# Minibinder mutations against ribosome-binding factor A

This site posed a mixed chemical problem: a β-sheet face with acidic, basic and nonpolar side chains lay beside a helix rich in methionine, leucine and isoleucine. A binder spanning both had to cover greasy surface while accommodating charges of either sign. The target was ribosome-binding factor A from Pseudomonadota. All structures and outcomes were computed, and no binding was measured.

Target sequence: MPREFSRTVRVAQTIKRAIAVLVSDWMRDRQFGMGSVTAVDVSPDMTQSRIYVSVYGSEDKSATLSELNYHSGRFRYLLSKEVRLRNIPALEFVLDESIEHGDGMSQMIGSLRSESQDG

Starting binder: SPLFYDWDSPRLRRKAARAVREYAREAGYSPEIVAGVESLSDDQLAKLGRWLYEKVSDRRFARTLRRVEAQ

Predicted starting complex, target first:
């Protein structure tokens, strides 16, 4: 494996373990339902990350994700106290939708086929 | 928010195209969707990959792209 790939995987695993606890505690304290961190992806240059969150028991999952992202700076700060990383990537929380996107795929493929490469 | 990947890079576009093909076969999509993916050019596949990554935020595709990009 290339060195950058191995490092991003290790950084993602480190972040996942620490952020999972922080998100779970934050959501419980604010009665936003239950949140579970299902995956973390870290950019190749390690400046950015995506935190995939599955939300249960919330009537507005979009609002929950907006609140998490509004507080992303606080989560990044708390992470800096929990993990031994020289630089903590910026955090973006996205909803983990564990569903197939068949209709969306078909529509997107059709749209791409109808487009001329020349315009 | 800033992009993880440089989607204007020819290198990334080629890898994204490969990742979309692998993802489509592995994700359990219908044969019609898989055939549709295989009919697209690399440029069209790179656009589809960007959509899967940025708009859909599909974590399974994100994992496939990271693996392919590292190769």
């Amino acid at each position: 494996m290339p060195r950058e790939f191995s490092r991003t995987v290790r950084v993602a695993q480190t972040i996942k373990r620490a952020i999972a606890v922080l998100v779970s505690d934050w959501m419980r304290d604010r009665q936003f339902g239950m949140g579970s961190v299902t995956a973390v992806d870290v950019s190749p240059d390690m400046t950015q990350s995506r935190i995939y969150v599955s939300v249960y028991g919330s009537e507005d999952k979009s609002a929950t994700l907006s609140e998490l992202n509004y507080h992303s700076g606080r989560f990044r700060y708390l992470l800096s106290k929990e993990v031994r990383l020289r630089n903590i990537p910026a955090l973006e929380f996205v909803l983990d939708e564990s569903i197939e996107h068949g209709d969306g795929m078909s529509q997107m493929i059709g749209s791409l086929r109808s487009e001329s490469q020349d315009g | 928010s800033p992009l993880f990947y440089d989607w204007d890079s020819p290198r990334l576009r080629r890898k994204a195209a490969r990742a979309v093909r692998e993802y489509a076969r592995e994700a359990g999509y219908s044969p019609e969707i898989v055939a549709g993916v295989e009919s697209l050019s690399d440029d069209q596949l790179a656009k589809l990959g960007r959509w899967l990554y940025e708009k859909v935020s599909d974590r399974r595709f994100a994992r496939t792209l990271r693996r392919v990009e590292a190769q």

Each trial mutated the best design so far, called the parent, and was compared with it.

## Isoleucine 33 to methionine, leucine 48 to threonine

The binder's Ile33, in helix 2, lay against target Gly102 and Met105, while its Leu48, in helix 3, met Met105 and Met108. Changing both was predicted to be damaging, and the parent stayed. The complex could not be modelled reliably, so new contacts were unknown. Small, polar threonine may have been a poor cover for methionines, but neither mutation was tested alone.

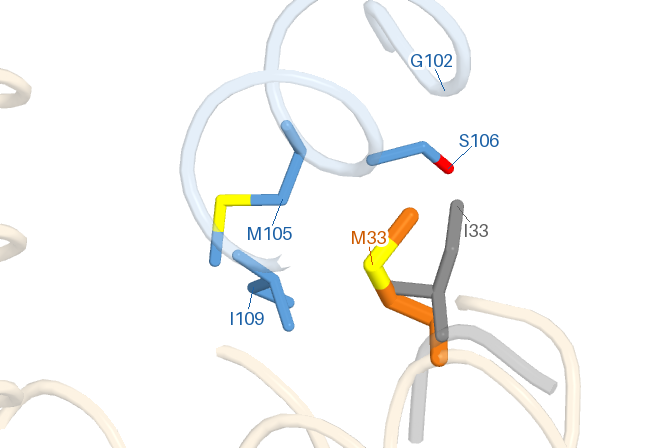
Isoleucine 33 to methionine near target Gly102 and Met105, with the old side chain gray, the new one orange and target residues blue. Throughout, dashed lines are the polar contacts of just the one model drawn; the description keeps to bonds found in a majority of the models.

## Serine 39 to tyrosine

Ser39, in binder helix 2, hydrogen-bonded to target Arg113. Tyrosine was predicted to be tolerated, without gain, and was not kept. It found no lasting partner, although binder Leu40 now touched Arg113. The hydrogen bond appeared dispensable.

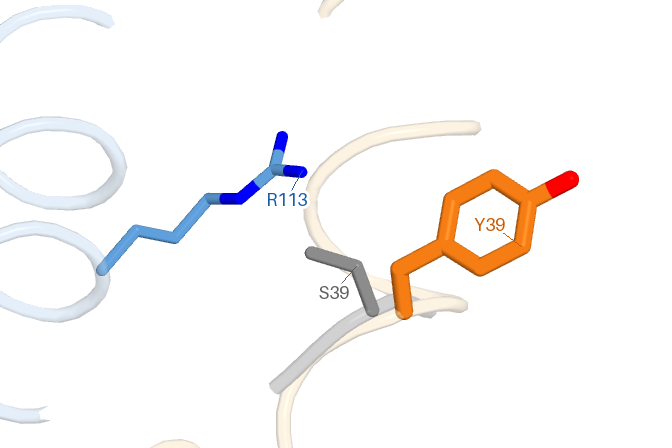
Serine 39 to tyrosine, with target Arg113.

## Serine 57 to arginine

Ser57, in the binder loop after helix 3, rested on target Val94. With arginine, predicted affinity increased, and this design became the parent. Arg57 kept the Val94 contact and formed a salt bridge with target Glu92, despite the like charge of target Arg50 nearby. Binder Glu54 also paired with Arg50, and binder Ala62 met target Tyr52. Arginine's reach and charge probably completed a network of alternating charges across the sheet.

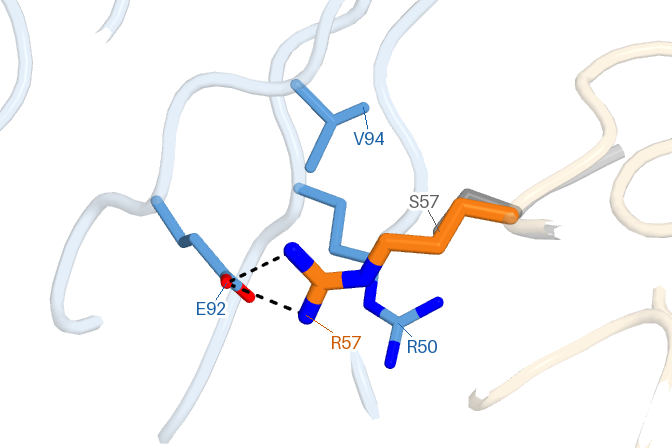
Serine 57 to arginine, with target Arg50, Glu92 and Val94.

## Arginine 57 to tyrosine, arginine 66 to glutamate

Binder Arg57 paired with target Glu92, and Arg66, in helix 4, bonded to target Asp41 and the Val42 backbone. Predicted affinity decreased sharply, leaving the parent in place. Tyr57 lay on Arg50 and Val94 without a salt bridge, while Glu66 put negative charge beside Asp41. Binder Tyr53 also lost its hydrogen bond to Asp41, and Glu54 its bridge to Arg50. Lost charge pairing was the likely cause, though the mutations' shares could not be separated.

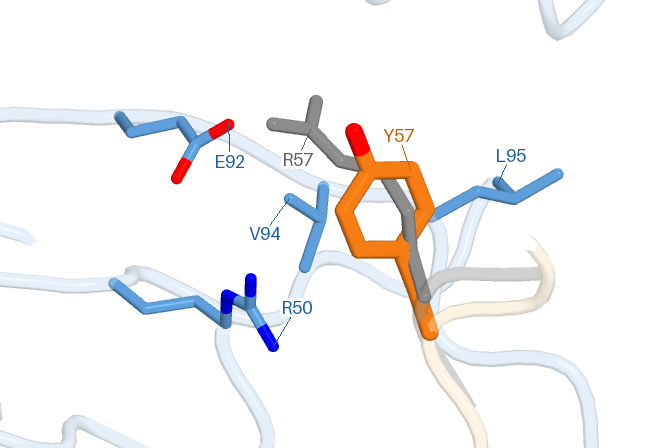
Arginine 57 to tyrosine, with target Arg50, Glu92 and Val94.

## Glycine 49 to alanine, glutamate 69 to leucine

Neither binder Gly49, in helix 3, nor Glu69, in helix 4, touched the target consistently. The pair was predicted to be advantageous and was carried forward. Leu69 settled against target Phe5, Ala49 stayed out of contact, and binder Arg66 lost its bond to the Val42 backbone. The added nonpolar contact could have helped, as could alanine's greater preference for helices.

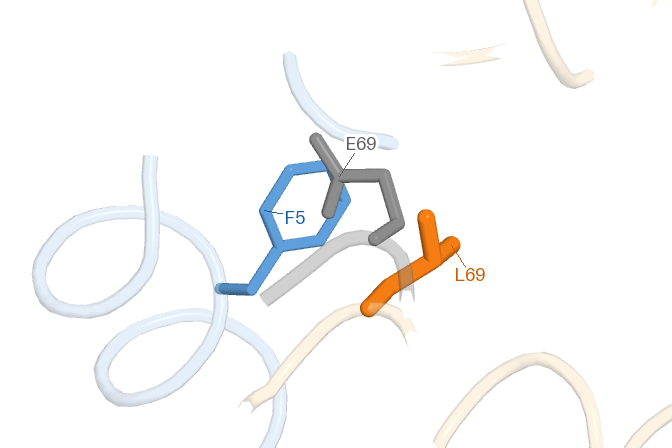
Glutamate 69 to leucine, with target Phe5.

## Valine 56 to threonine, arginine 57 to threonine

Val56, at the end of binder helix 3, leaned on target His101, and Arg57 bridged to target Glu92. The two threonines were predicted to be severely damaging and were dropped. Thr56 only grazed target Glu97. Thr57 kept Val94 and hydrogen-bonded to the target's Leu95 backbone, but the Glu92 and Arg50 salt bridges vanished. The new bond apparently could not offset the lost charge pairs and packing.

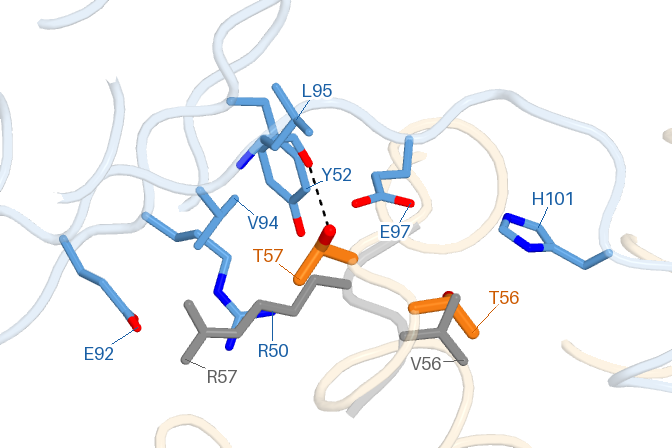
Valine 56 and arginine 57 to threonine, with target Arg50, Glu92, Val94 and His101.

## Tyrosine 29 to phenylalanine, serine 39 to alanine

The binder's loop residue Tyr29 covered target Gly102 and Met105, and Ser39 bonded to target Arg113. Removing both hydroxyls left predicted affinity essentially unchanged, so the parent remained. Phe29 made the same contacts, while Ala39 merely brushed Arg113. Neither hydroxyl seemed necessary.

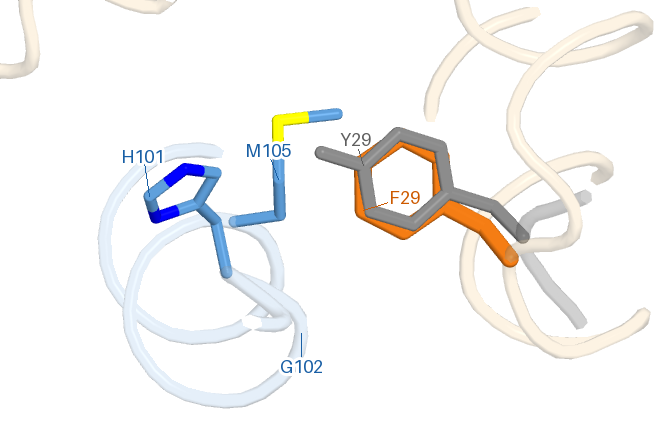
Tyrosine 29 to phenylalanine, with target His101, Gly102 and Met105.

## Phenylalanine 4 to glycine, arginine 57 to lysine

Phe4, in the binder's N-terminal loop, nestled between target Asp41 to Ser43 and Gln48 to Arg50, while Arg57 paired with target Glu92. A large decrease in predicted affinity followed, and both mutations were discarded. Gly4 scarcely reached Ser43, and binder Leu3 lost its backbone hydrogen bond to Gln48. Lys57 preserved the Glu92 bridge, although Glu54 lost Arg50. The missing ring was a plausible cause, but lysine may have contributed.

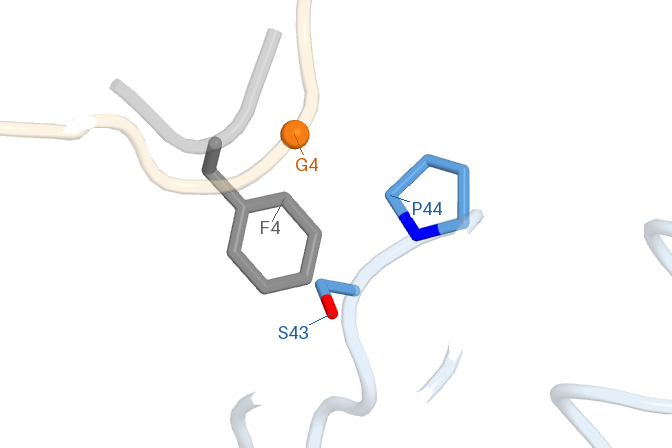
Phenylalanine 4 to glycine near target Ser43 and Pro44, with the old binder laid onto the new pose.

## Proline 2 to glutamine, serine 39 to glutamine

Binder Pro2 skimmed target Gln48, and Ser39 hydrogen-bonded to target Arg113. The glutamines were predicted to be tolerated but brought no clear advance, and were not adopted. Each reproduced its predecessor's contact, which probably explained the similar result.

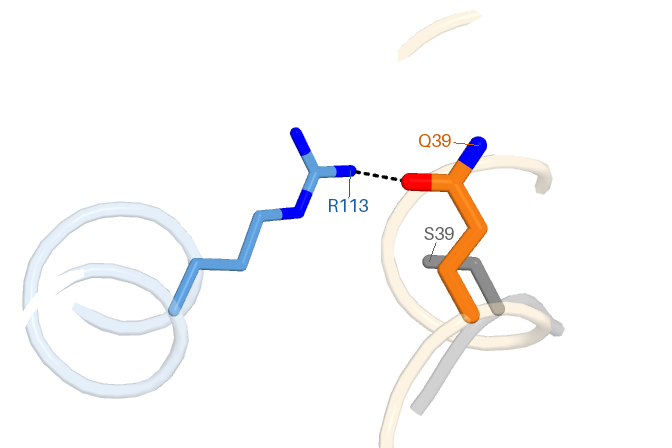
Serine 39 to glutamine, with target Arg113.

## Alanine 62 to leucine, alanine 70 to proline

In binder helix 4, Ala62 sat against target Tyr52, and Ala70 lightly touched target Pro2 and Phe5. Predicted affinity decreased steeply, and the parent was retained. No trustworthy binding arrangement emerged. Leucine may have crowded the sheet, or proline may have disturbed the helix end.

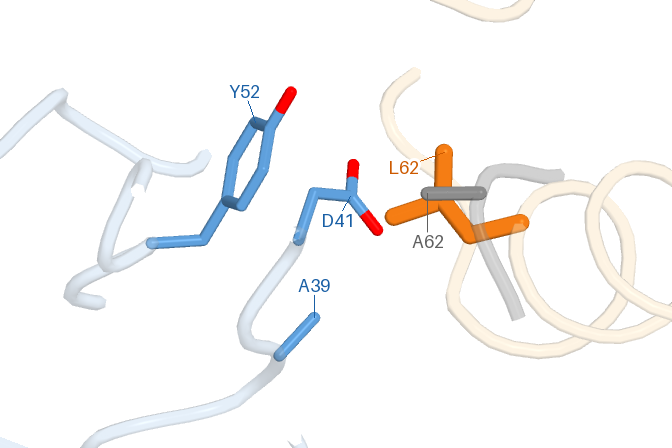
Alanine 62 to leucine, with target Ala39, Asp41 and Tyr52.

## Phenylalanine 4 to arginine, arginine 59 to isoleucine

Binder Phe4 occupied its niche beside target Arg50. Arg59, in helix 4, lay across target Thr38, Ala39 and Tyr52 and formed a salt bridge with Asp96. This combination was predicted to be highly damaging and was set aside. The binder shifted, neither new residue held a contact, and Leu3, Tyr5 and Tyr53 lost interactions too. Two anchors had probably gone at once.

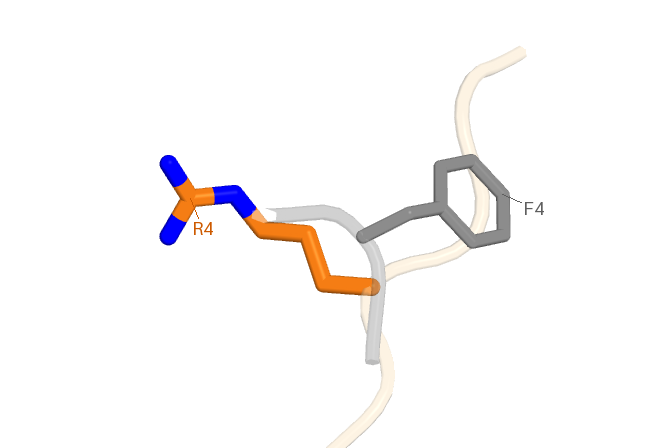
Phenylalanine 4 to arginine, with the old binder laid onto the new pose and no target residue close enough to draw.

## Arginine 59 to aspartate

Here binder Arg59, the partner of target Asp96 and Tyr52, was changed alone. Predicted affinity decreased greatly, so the parent stood. Asp59 made no stable contact and the binder moved, bringing its Tyr23 and Tyr29 to target Ser98 and pulling its Phe4 off Asp41 and Val42. Like isoleucine, aspartate lacked arginine's length and positive charge, which likely held the binder in register.

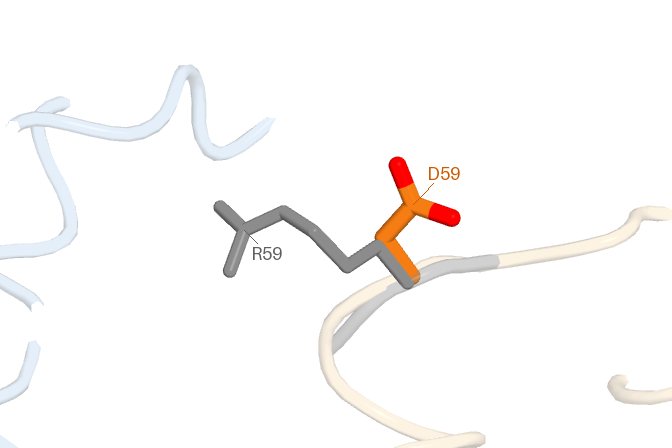
Arginine 59 to aspartate, with the old binder laid onto the new pose and no target residue within drawing range.

## Glutamate 38 to arginine, alanine 70 to valine

Glu38, in binder helix 2, had no regular target partner, and Ala70 only skirted target Pro2 and Phe5. Together the mutations increased predicted affinity, giving a new parent. Arg38 remained out of contact, Val70 grazed target Ser6 and Val9, and binder Gln44 lost its packing against target Leu112. These contacts did not explain the gain.

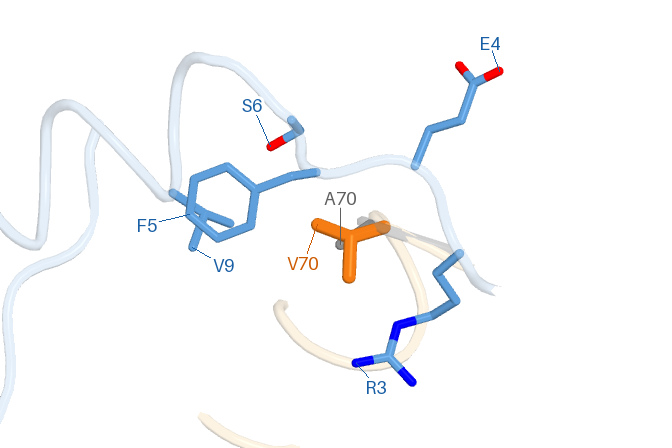
Alanine 70 to valine, with target Phe5, Ser6 and Val9.

## Alanine 62 to leucine, valine 70 to arginine

Binder Ala62 abutted target Tyr52, while Val70 made glancing contact with target Ser6 and Val9. The changes were predicted to be very damaging and were not retained. Leu62 touched target Asp41 and Tyr52, and Arg70 reached target Met1, but binder Leu3, Tyr5 and Leu52 lost contacts. Leucine's bulk may have displaced the binder, although both trials with Leu62 also altered position 70.

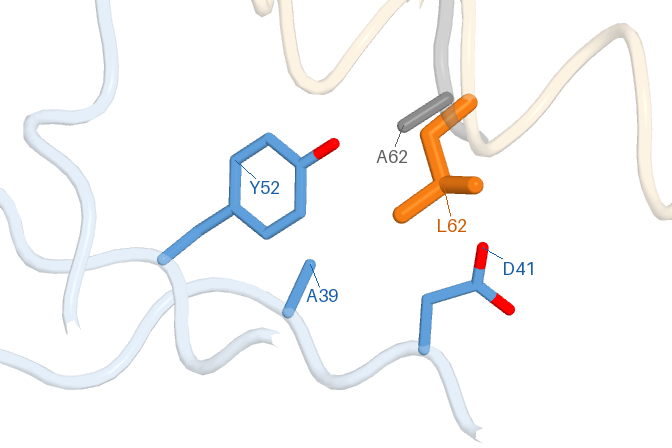
Alanine 62 to leucine beside target Ala39, Asp41 and Tyr52.

## Serine 1 to glutamine, arginine 57 to proline

The binder's Ser1 had no persistent contact, whereas Arg57 engaged target Glu92 and Val94. Predicted affinity decreased substantially, and the parent was kept. Gln1 stayed free, and Pro57 retained only Val94. The lost salt bridge and a constrained loop backbone were the likelier causes.

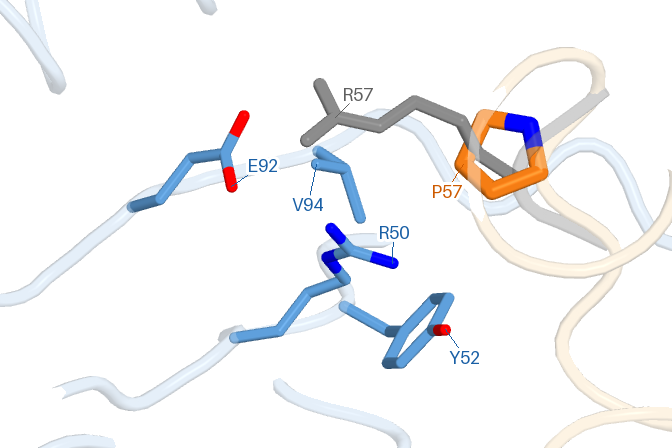
Arginine 57 to proline, with target Arg50, Glu92 and Val94.

## Glutamate 54 to threonine, aspartate 58 to serine

Glu54, in binder helix 3, paired with target Arg50, and the loop residue Asp58 hydrogen-bonded to target His101. Replacing both acids was predicted to be strongly damaging, and the parent stayed. Thr54 hardly met Arg50, while Ser58 switched to target Glu100, which binder Tyr23 and Tyr29 also contacted. Neutral replacements probably suited Arg50 and His101 less well, though neither was tested separately.

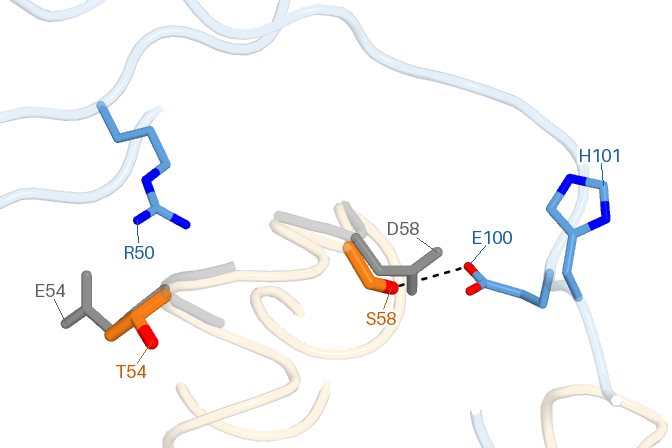
Glutamate 54 to threonine and aspartate 58 to serine, with target Arg50, Glu100 and His101.

## The best design

The best design carried serine 57 to arginine, glycine 49 to alanine, glutamate 69 to leucine, glutamate 38 to arginine and alanine 70 to valine. Its predicted affinity was far above that of the start, and its interface was modelled with confidence.

Final binder: SPLFYDWDSPRLRRKAARAVREYAREAGYSPEIVAGVRSLSDDQLAKLARWLYEKVRDRRFARTLRRVLVQ

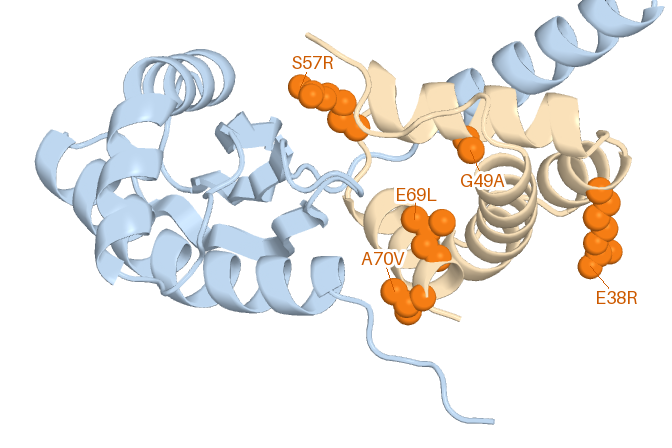
The final complex, with the target pale blue, the binder pale orange and side chains that differ from the start as orange spheres.

## What the target wanted

On the sheet, the predictions favored complementary charges: binder Arg59 with target Asp96, Arg57 with Glu92, Arg66 with Asp41, and Glu54 with Arg50. Only positions 57 and 59 among these were supported by single mutations. The favored designs also kept an aromatic ring at binder position 4, Tyr53 against target Asp41 and Arg50, and Asp58 beside target His101.

Along the target helix, the models favored nonpolar cover of Met105 and Met108 by binder Ile33, Leu48, Trp51 and Leu52, with either tyrosine or phenylalanine at 29. Binder position 39 was permissive, and modest nonpolar residues at 69 and 70 accompanied predicted gains.

The predictions argued against removing or reversing the paired charges and losing the Phe4 ring. Less certainly, they disfavored threonine at 48 or 56, bulk at 62, and proline or arginine at 70.